Client: My target is the bacterial MIP18 family-like domain-containing protein: MCLTRETVIERLKEVYDPELGVNVVDLGLIYRMDIKNGHIFIEMTLTTPGCPLHDTIVNGVKAALSSLPSVESVEVDVVWDPPWTPEKISPEGREWLGF

My starting minibinder is: PKHVNRRKLRRALRLQRRLLRAPARTDPKTAREWAEQVERFERKAAGGDPRAAVDLLILLYIQGRSMKYLDVPRGLLREFRRLVERQLREYRAQ

A model of the two together, with the target as the first chain:
């Protein structure tokens, strides 16, 4: 099976913020995605600094992508610049939250 | 178009500042970052931007969900979350 941006995005939509019930893509947490020869690099952020759930979400991303066929490695880098704002939530994410 | 009740929003903002007093002593970096997130949208909302008022309510909802992991007064947190969640229900009902 060919590893594509679409495949990776669809799998990332299965990873949820456990407090909000919205997936990491629709929350606007994914800043960059590079896929090369089975190696996936994700640059992402989180909604609130200092929250202990950060590791749970990041490990969920790593686990979800590592389960894809043809994946050799997954690297996730958490960044805080630019800072996340509610403006990054997709229309679908806003609808799920009721906004 | 949907709108956010500004008086109720200001009440929620006062509770948020009170909730951050204890974390400001025990985890000052996190408390400052949370306060700064809110302050940015608070300034935009005071300037009359209706989108900023909605974004501020979203941010307060998100922070309220995460505050259970901070050392905050439980009764005050329940009051804050109830207030924010009521505003969200009112917003959705429009």
């Amino acid at each position: 099976m060919c590893l594509t941006r679409e495949t990776v995005i669809e799998r990332l939509k299965e990873v949820y913020d456990p407090e909000l019930g919205v997936n990491v893509v629709d929350l606007g947490l994914i800043y960059r995605m590079d896929i090369k020869n089975g190696h996936i690099f994700i640059e992402m952020t989180l909604t609130t600094p200092g929250c202990p759930l950060h590791d749970t979400i990041v490990n969920g991303v790593k686990a979800a992508l590592s389960s894809l066929p043809s994946v050799e490695s997954v690297e996730v880098d958490v960044v805080w610049d630019p800072p996340w704002t509610p403006e990054k939530i997709s229309p679908e994410g806003r609808e799920w939250l009721g906004f | 178009p949907k709108h956010v009740n500004r008086r109720k929003l200001r009440r929620a903002l006062r509770l948020q500042r009170r909730l951050l007093r204890a974390p400001a002593r025990t985890d000052p970096k996190t408390a400052r970052e949370w306060a700064e997130q809110v302050e940015r949208f608070e300034r935009k909302a005071a300037g009359g931007d209706p989108r900023a008022a909605v974004d501020l309510l979203i941010l307060l909802y998100i922070q309220g969900r995460s505050m259970k992991y901070l050392d905050v007064p439980r009764g005050l947190l329940r009051e804050f979350r109830r207030l924010v969640e009521r505003q969200l229900r009112e917003y959705r009902a429009q």

Consultant: All structures and binding effects here are computed predictions, not measurements.

Client: The binder's I62, on helix 3, rests against target L20 and W84. Does I to W at position 62 weaken binding?

Consultant: Yes, predicted binding falls sharply. Tryptophan adds target T47 and I89, but the binder's helix 2 loses packing against target T48, P49 and P86. The bulky ring probably crowds that helix away.

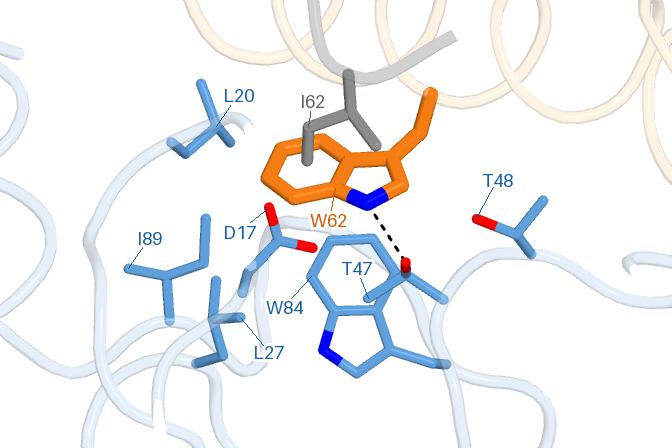
I to W at position 62 near target L20, T47 and W84, with the old side chain gray, the new orange and target residues blue. In every panel, a dashed line is a polar contact in that particular model; the text counts only contacts that most of the models share.

Client: Binder V54 touches target F99, I62 touches L20 and W84, and R92 meets G98 and hydrogen-bonds to L97's backbone. After V to M at position 54, I to A at 62 and R to K at 92, does it bind more or less avidly?

Consultant: Much less avidly, the predictions say. Methionine keeps target F99, but alanine loses W84 and lysine loses the backbone bond. Either loss could contribute.

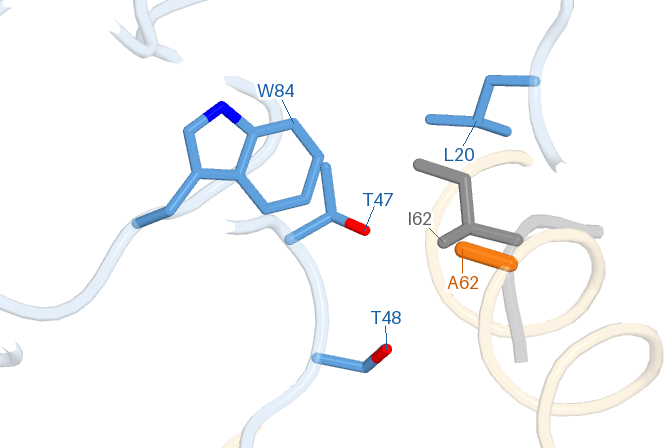
I to A at position 62, near target L20 and W84.

Client: Binder I58 sits against target P86 and F99, and I62 against L20 and W84. Does I to L at both positions leave binding unchanged?

Consultant: No, predicted binding goes down. Binder L62 keeps its partners, but L58 loses target P86, and some contacts elsewhere lapse. Side-chain shape seems to matter at one or both positions.

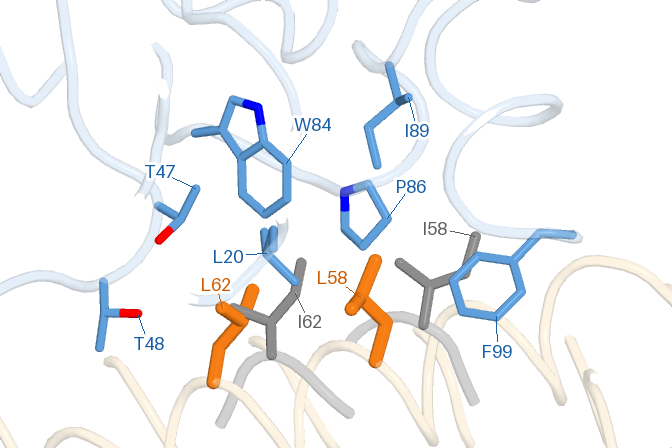
I to L at positions 58 and 62, near target L20, W84, P86 and F99.

Client: Binder R65 hydrogen-bonds to the backbone of target E19. Would R to W at position 65 strengthen the grip?

Consultant: No, it weakens the predicted grip. Tryptophan lies against target E19 without that bond, and removing a positive charge beside this acidic loop probably hurts too.

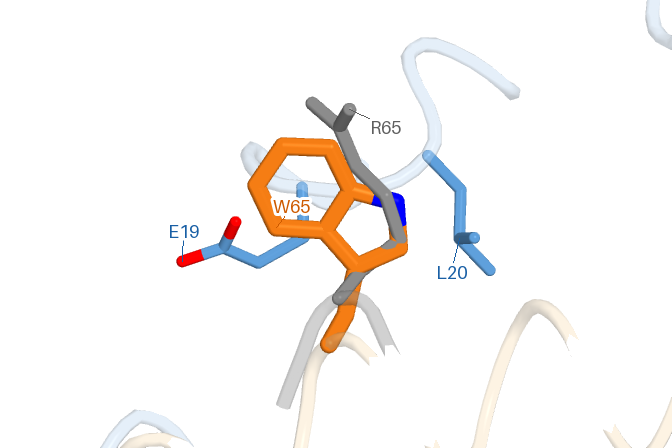
R to W at position 65, near target E19 and L20.

Client: Binder F41 covers target T85, P86 and E87, I58 meets P86 and F99, and Y91 meets F99. How does binding shift, if at all, with F to Y at position 41, I to S at 58 and Y to V at 91?

Consultant: It is predicted to shift steeply downward. Binder Y41 gains a hydrogen bond to target E87, but serine loses P86 and valine loses F99. Thinner hydrophobic packing likely outweighs the new bond.

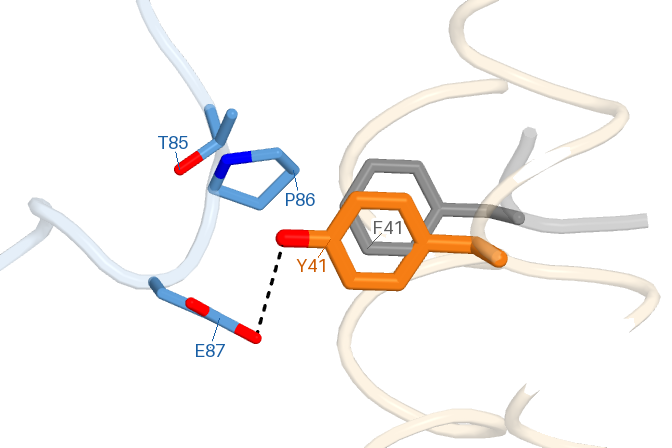
F to Y at position 41, near target T85, P86 and E87.

Client: Binder Y61 leans on target L20, and R65 bonds to E19's backbone. Would I regret ordering Y to A at position 61 with R to K at 65?

Consultant: Probably; predicted binding gets worse. Alanine makes no lasting contact, and lysine only grazes target E19 and L20. Shorter reach at either position may be responsible.

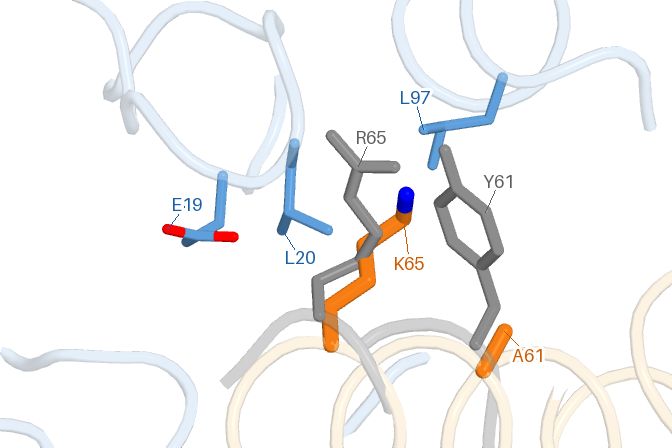
Y to A at position 61 and R to K at 65, near target E19, L20 and L97.

Client: Binder E39, on helix 2, has no stable target contact. Does E to R at position 39 weaken binding?

Consultant: No, predicted binding looks unaffected. Arginine doesn't engage the target either, which probably explains the tolerance. The starting design remains the parent sequence.

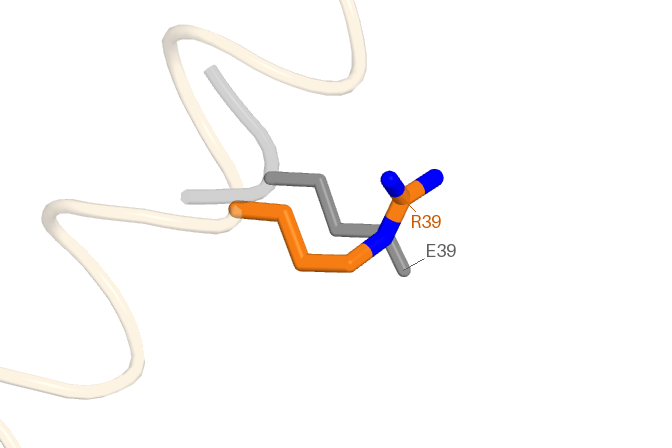
E to R at position 39, with no target residue close enough to show.

Client: Binder S66, on helix 3, only brushes target T48 and C51. After S to Y at position 66, does it bind more or less avidly?

Consultant: More avidly, by prediction. Tyrosine hydrogen-bonds to target D17 and nestles among E19, T48, C51 and L53, apparently filling space that serine leaves empty. This candidate becomes the parent sequence.

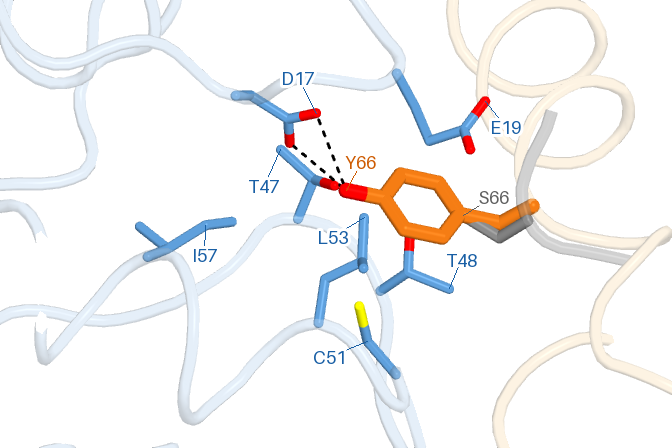
S to Y at position 66, near target D17, E19, T48, C51 and L53.

Client: Binder E33 touches target P49, and L88, on helix 4, touches G98 and F99. Do E to D at position 33 and L to R at 88 leave binding unchanged?

Consultant: No, predicted binding goes up, and both edits enter the parent sequence. Aspartate keeps target P49, while arginine lies along F99 and hydrogen-bonds to L97's backbone. That bond may help, though this candidate alone can't separate the edits.

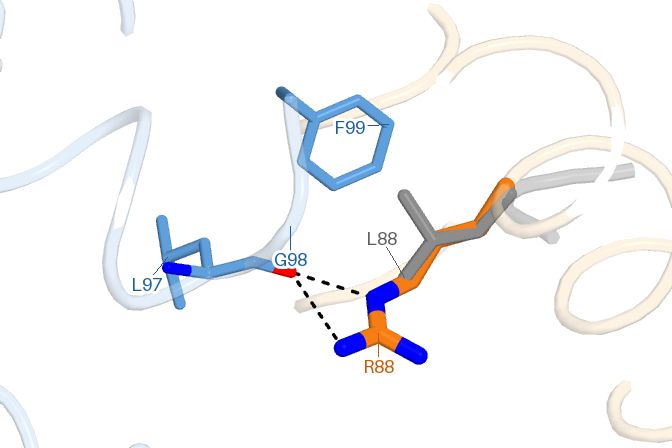
L to R at position 88, near target L97, G98 and F99.

Client: Binder D33 now meets target P49. Would D to E at position 33 strengthen the grip?

Consultant: No, predicted binding stays roughly where it was. Either acid reaches target P49, which points to binder R88 as the source of the previous gain. The parent sequence keeps D33.

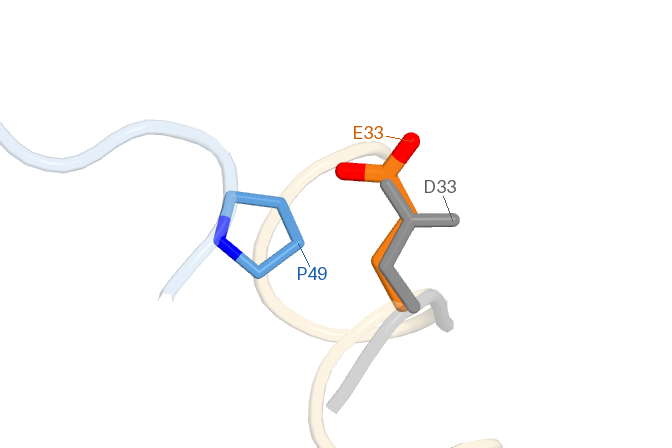
D to E at position 33, near target P49.

Client: Binder D33 meets target P49, and F41 covers T85, P86 and E87. Binder Y66 bonds to target D17 amid E19, L20, T48, C51 and L53. How does binding shift with D to E at position 33, F to E at 41 and Y to F at 66?

Consultant: It shifts upward in the predictions, so all three enter the parent sequence. Binder E33 keeps target P49, E41 keeps only P86, and F66 loses D17 but retains its other neighbors. Binder D55 also no longer sits close to the like-charged target E87. Less repulsion or a better-seated ring might explain the gain, but the effects at 41 and 66 aren't separable.

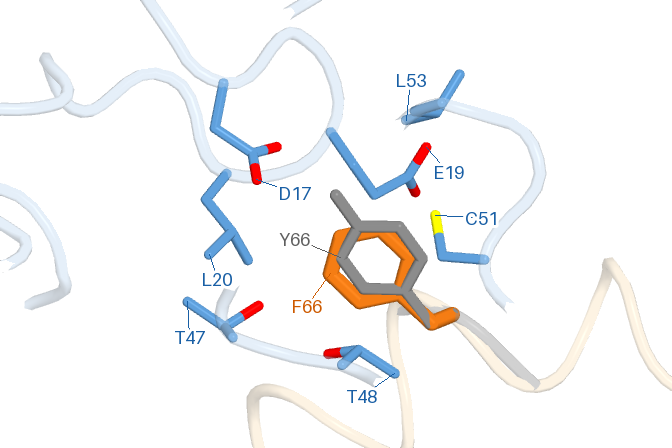
Y to F at position 66, near target D17, E19, L20, T48, C51 and L53.

Client: Binder K2, R51 and Q63 make no lasting target contacts. Would I regret ordering K to R at position 2, R to E at 51 and Q to H at 63?

Consultant: Not really; predicted binding is about the same. Binder R2 skims target F99 and the others stay unengaged, so they probably contribute little.

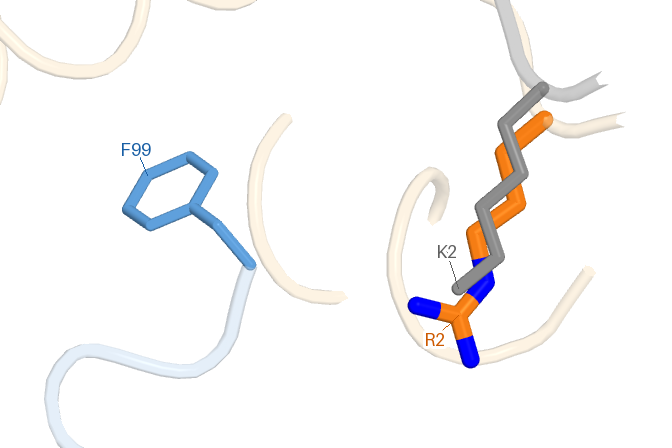
K to R at position 2, near target F99.

Client: Binder Q37 bonds to target T47's backbone, D55 touches P86 and salt-bridges R94, and Y61 now meets F99. Do Q to S at position 37, D to E at 55 and Y to F at 61 weaken binding?

Consultant: No, modelled binding looks unaffected. Serine loses its bond, glutamate keeps target R94 while approaching E87, and phenylalanine keeps F99. A new salt bridge from binder R92 to target E95 may offset the costs.

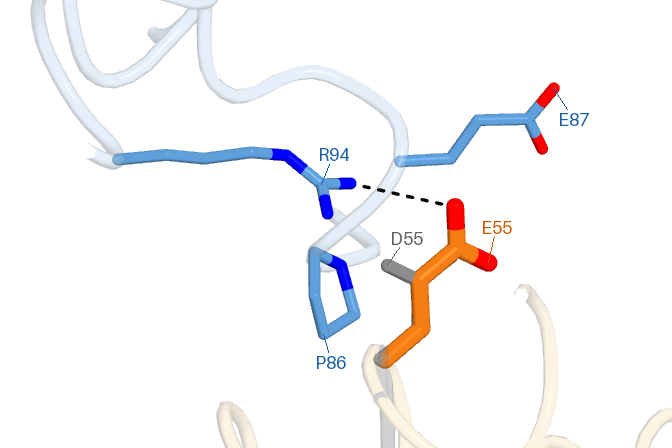
D to E at position 55, near target P86, E87 and R94.

Client: Binder R40 touches target P83, and Y61 touches F99. After R to V at position 40 and Y to F at 61, does it bind more or less avidly?

Consultant: Apparently neither; predicted binding holds level. Valine loses target P83, while phenylalanine keeps F99. That contact with P83 and the tyrosine hydroxyl both seem dispensable.

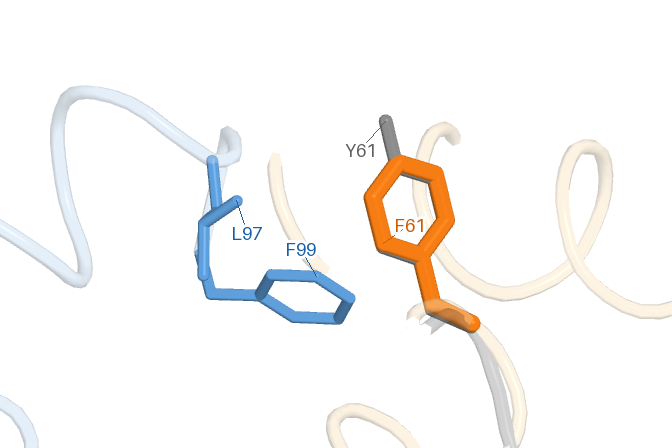
Y to F at position 61, near target L97 and F99.

Client: Binder Y69 bonds to target E19 and touches P52 and L53. Binder R88 bonds to target L97's backbone and touches G98 and F99. Do Y to H at position 69 and R to K at 88 leave binding unchanged?

Consultant: Yes, essentially unchanged in the predictions. Lysine preserves arginine's contacts, while histidine keeps only target P52. A salt bridge between binder R92 and target E95 may compensate.

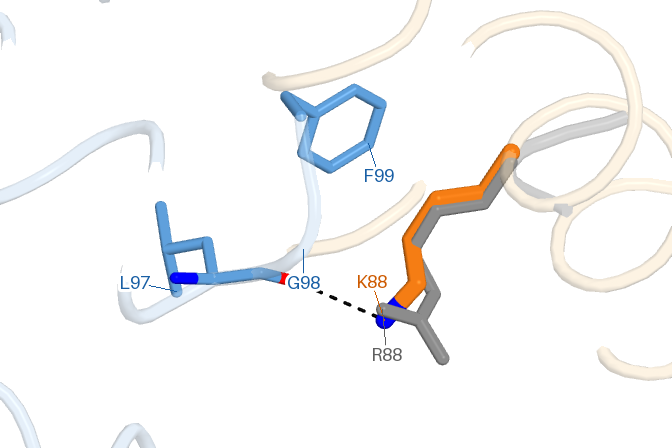
R to K at position 88, near target L97, G98 and F99.

Client: Binder E33 touches target P49, and K68 salt-bridges E19. Would E to W at position 33 with K to T at 68 strengthen the grip?

Consultant: No, the expected grip stays about where it was. Tryptophan adds target W80 and P83, but threonine gives up the salt bridge. The effects may cancel, or both may be small.

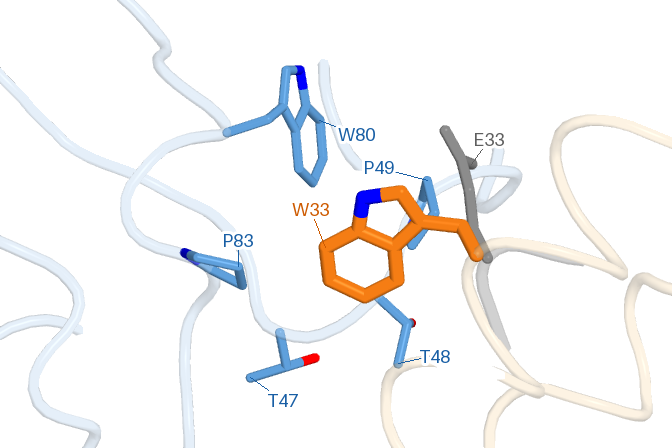
E to W at position 33, near target P49, W80 and P83.

Client: Binder D49, in a loop, has no regular target partner. Binder F66 sits among target E19, L20, T48, C51 and L53, and Y69 bonds to E19 beside P52 and L53. How does binding shift with D to S at position 49, F to K at 66 and Y to H at 69?

Consultant: Predicted binding doesn't appreciably shift. Serine stays unengaged, and histidine keeps tyrosine's partners. Lysine touches target L20 and T48 and salt-bridges D17 and E19, plausibly trading ring packing for charge pairing. The parent sequence stands.

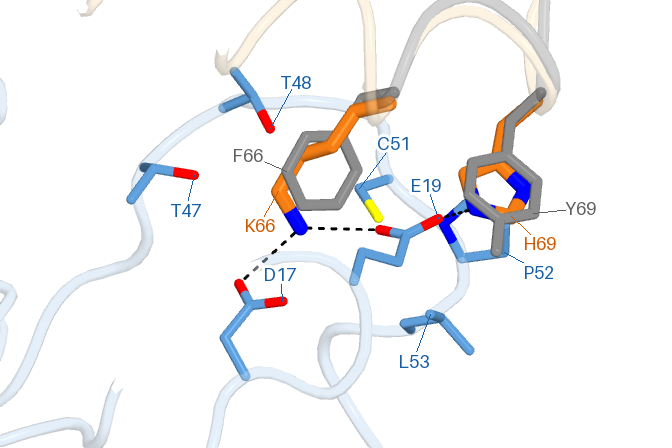
F to K at position 66 and Y to H at 69, near target D17, E19, T48, P52 and L53.

Client: Which candidate ranks best overall?

Consultant: The current parent sequence, predicted to bind far better than the start, with a confidently modelled interface. Its net edits are F to E at position 41, S to F at 66 and L to R at 88: PKHVNRRKLRRALRLQRRLLRAPARTDPKTAREWAEQVEREERKAAGGDPRAAVDLLILLYIQGRFMKYLDVPRGLLREFRRLVERQRREYRAQ

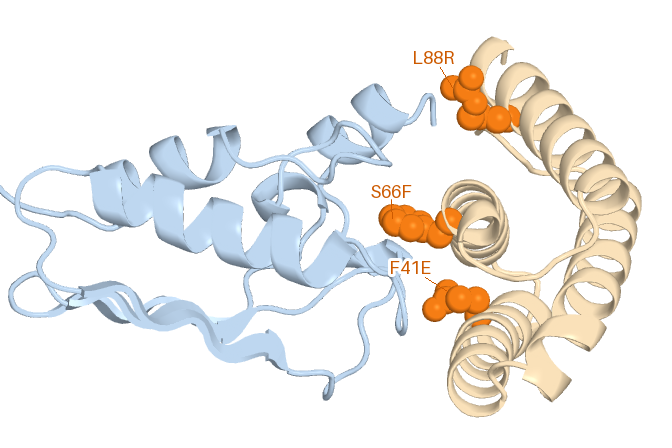
The final complex, with the target pale blue, the binder pale orange and side chains differing from the start as orange spheres.

Client: What does this target want from a binder?

Consultant: The predictions favor a closely fitted helix 3, with isoleucine at 62 against target L20 and W84, and arginine at 65 beside target E19. At binder position 66, they favor a side chain that reaches into the site around target E19 and T48: an aromatic ring or, apparently, lysine. At 88, they favor arginine or lysine, lying along target F99 and bonding to L97's backbone.

Combined edits suggest keeping the binder's I58 and its rings at 61 and 91 around target F99, while binder positions 33, 39 and 41 look more permissive. The predictions disfavor tryptophan at 62 or 65, and combinations that shrink or reshape the side chains at 58 and 62.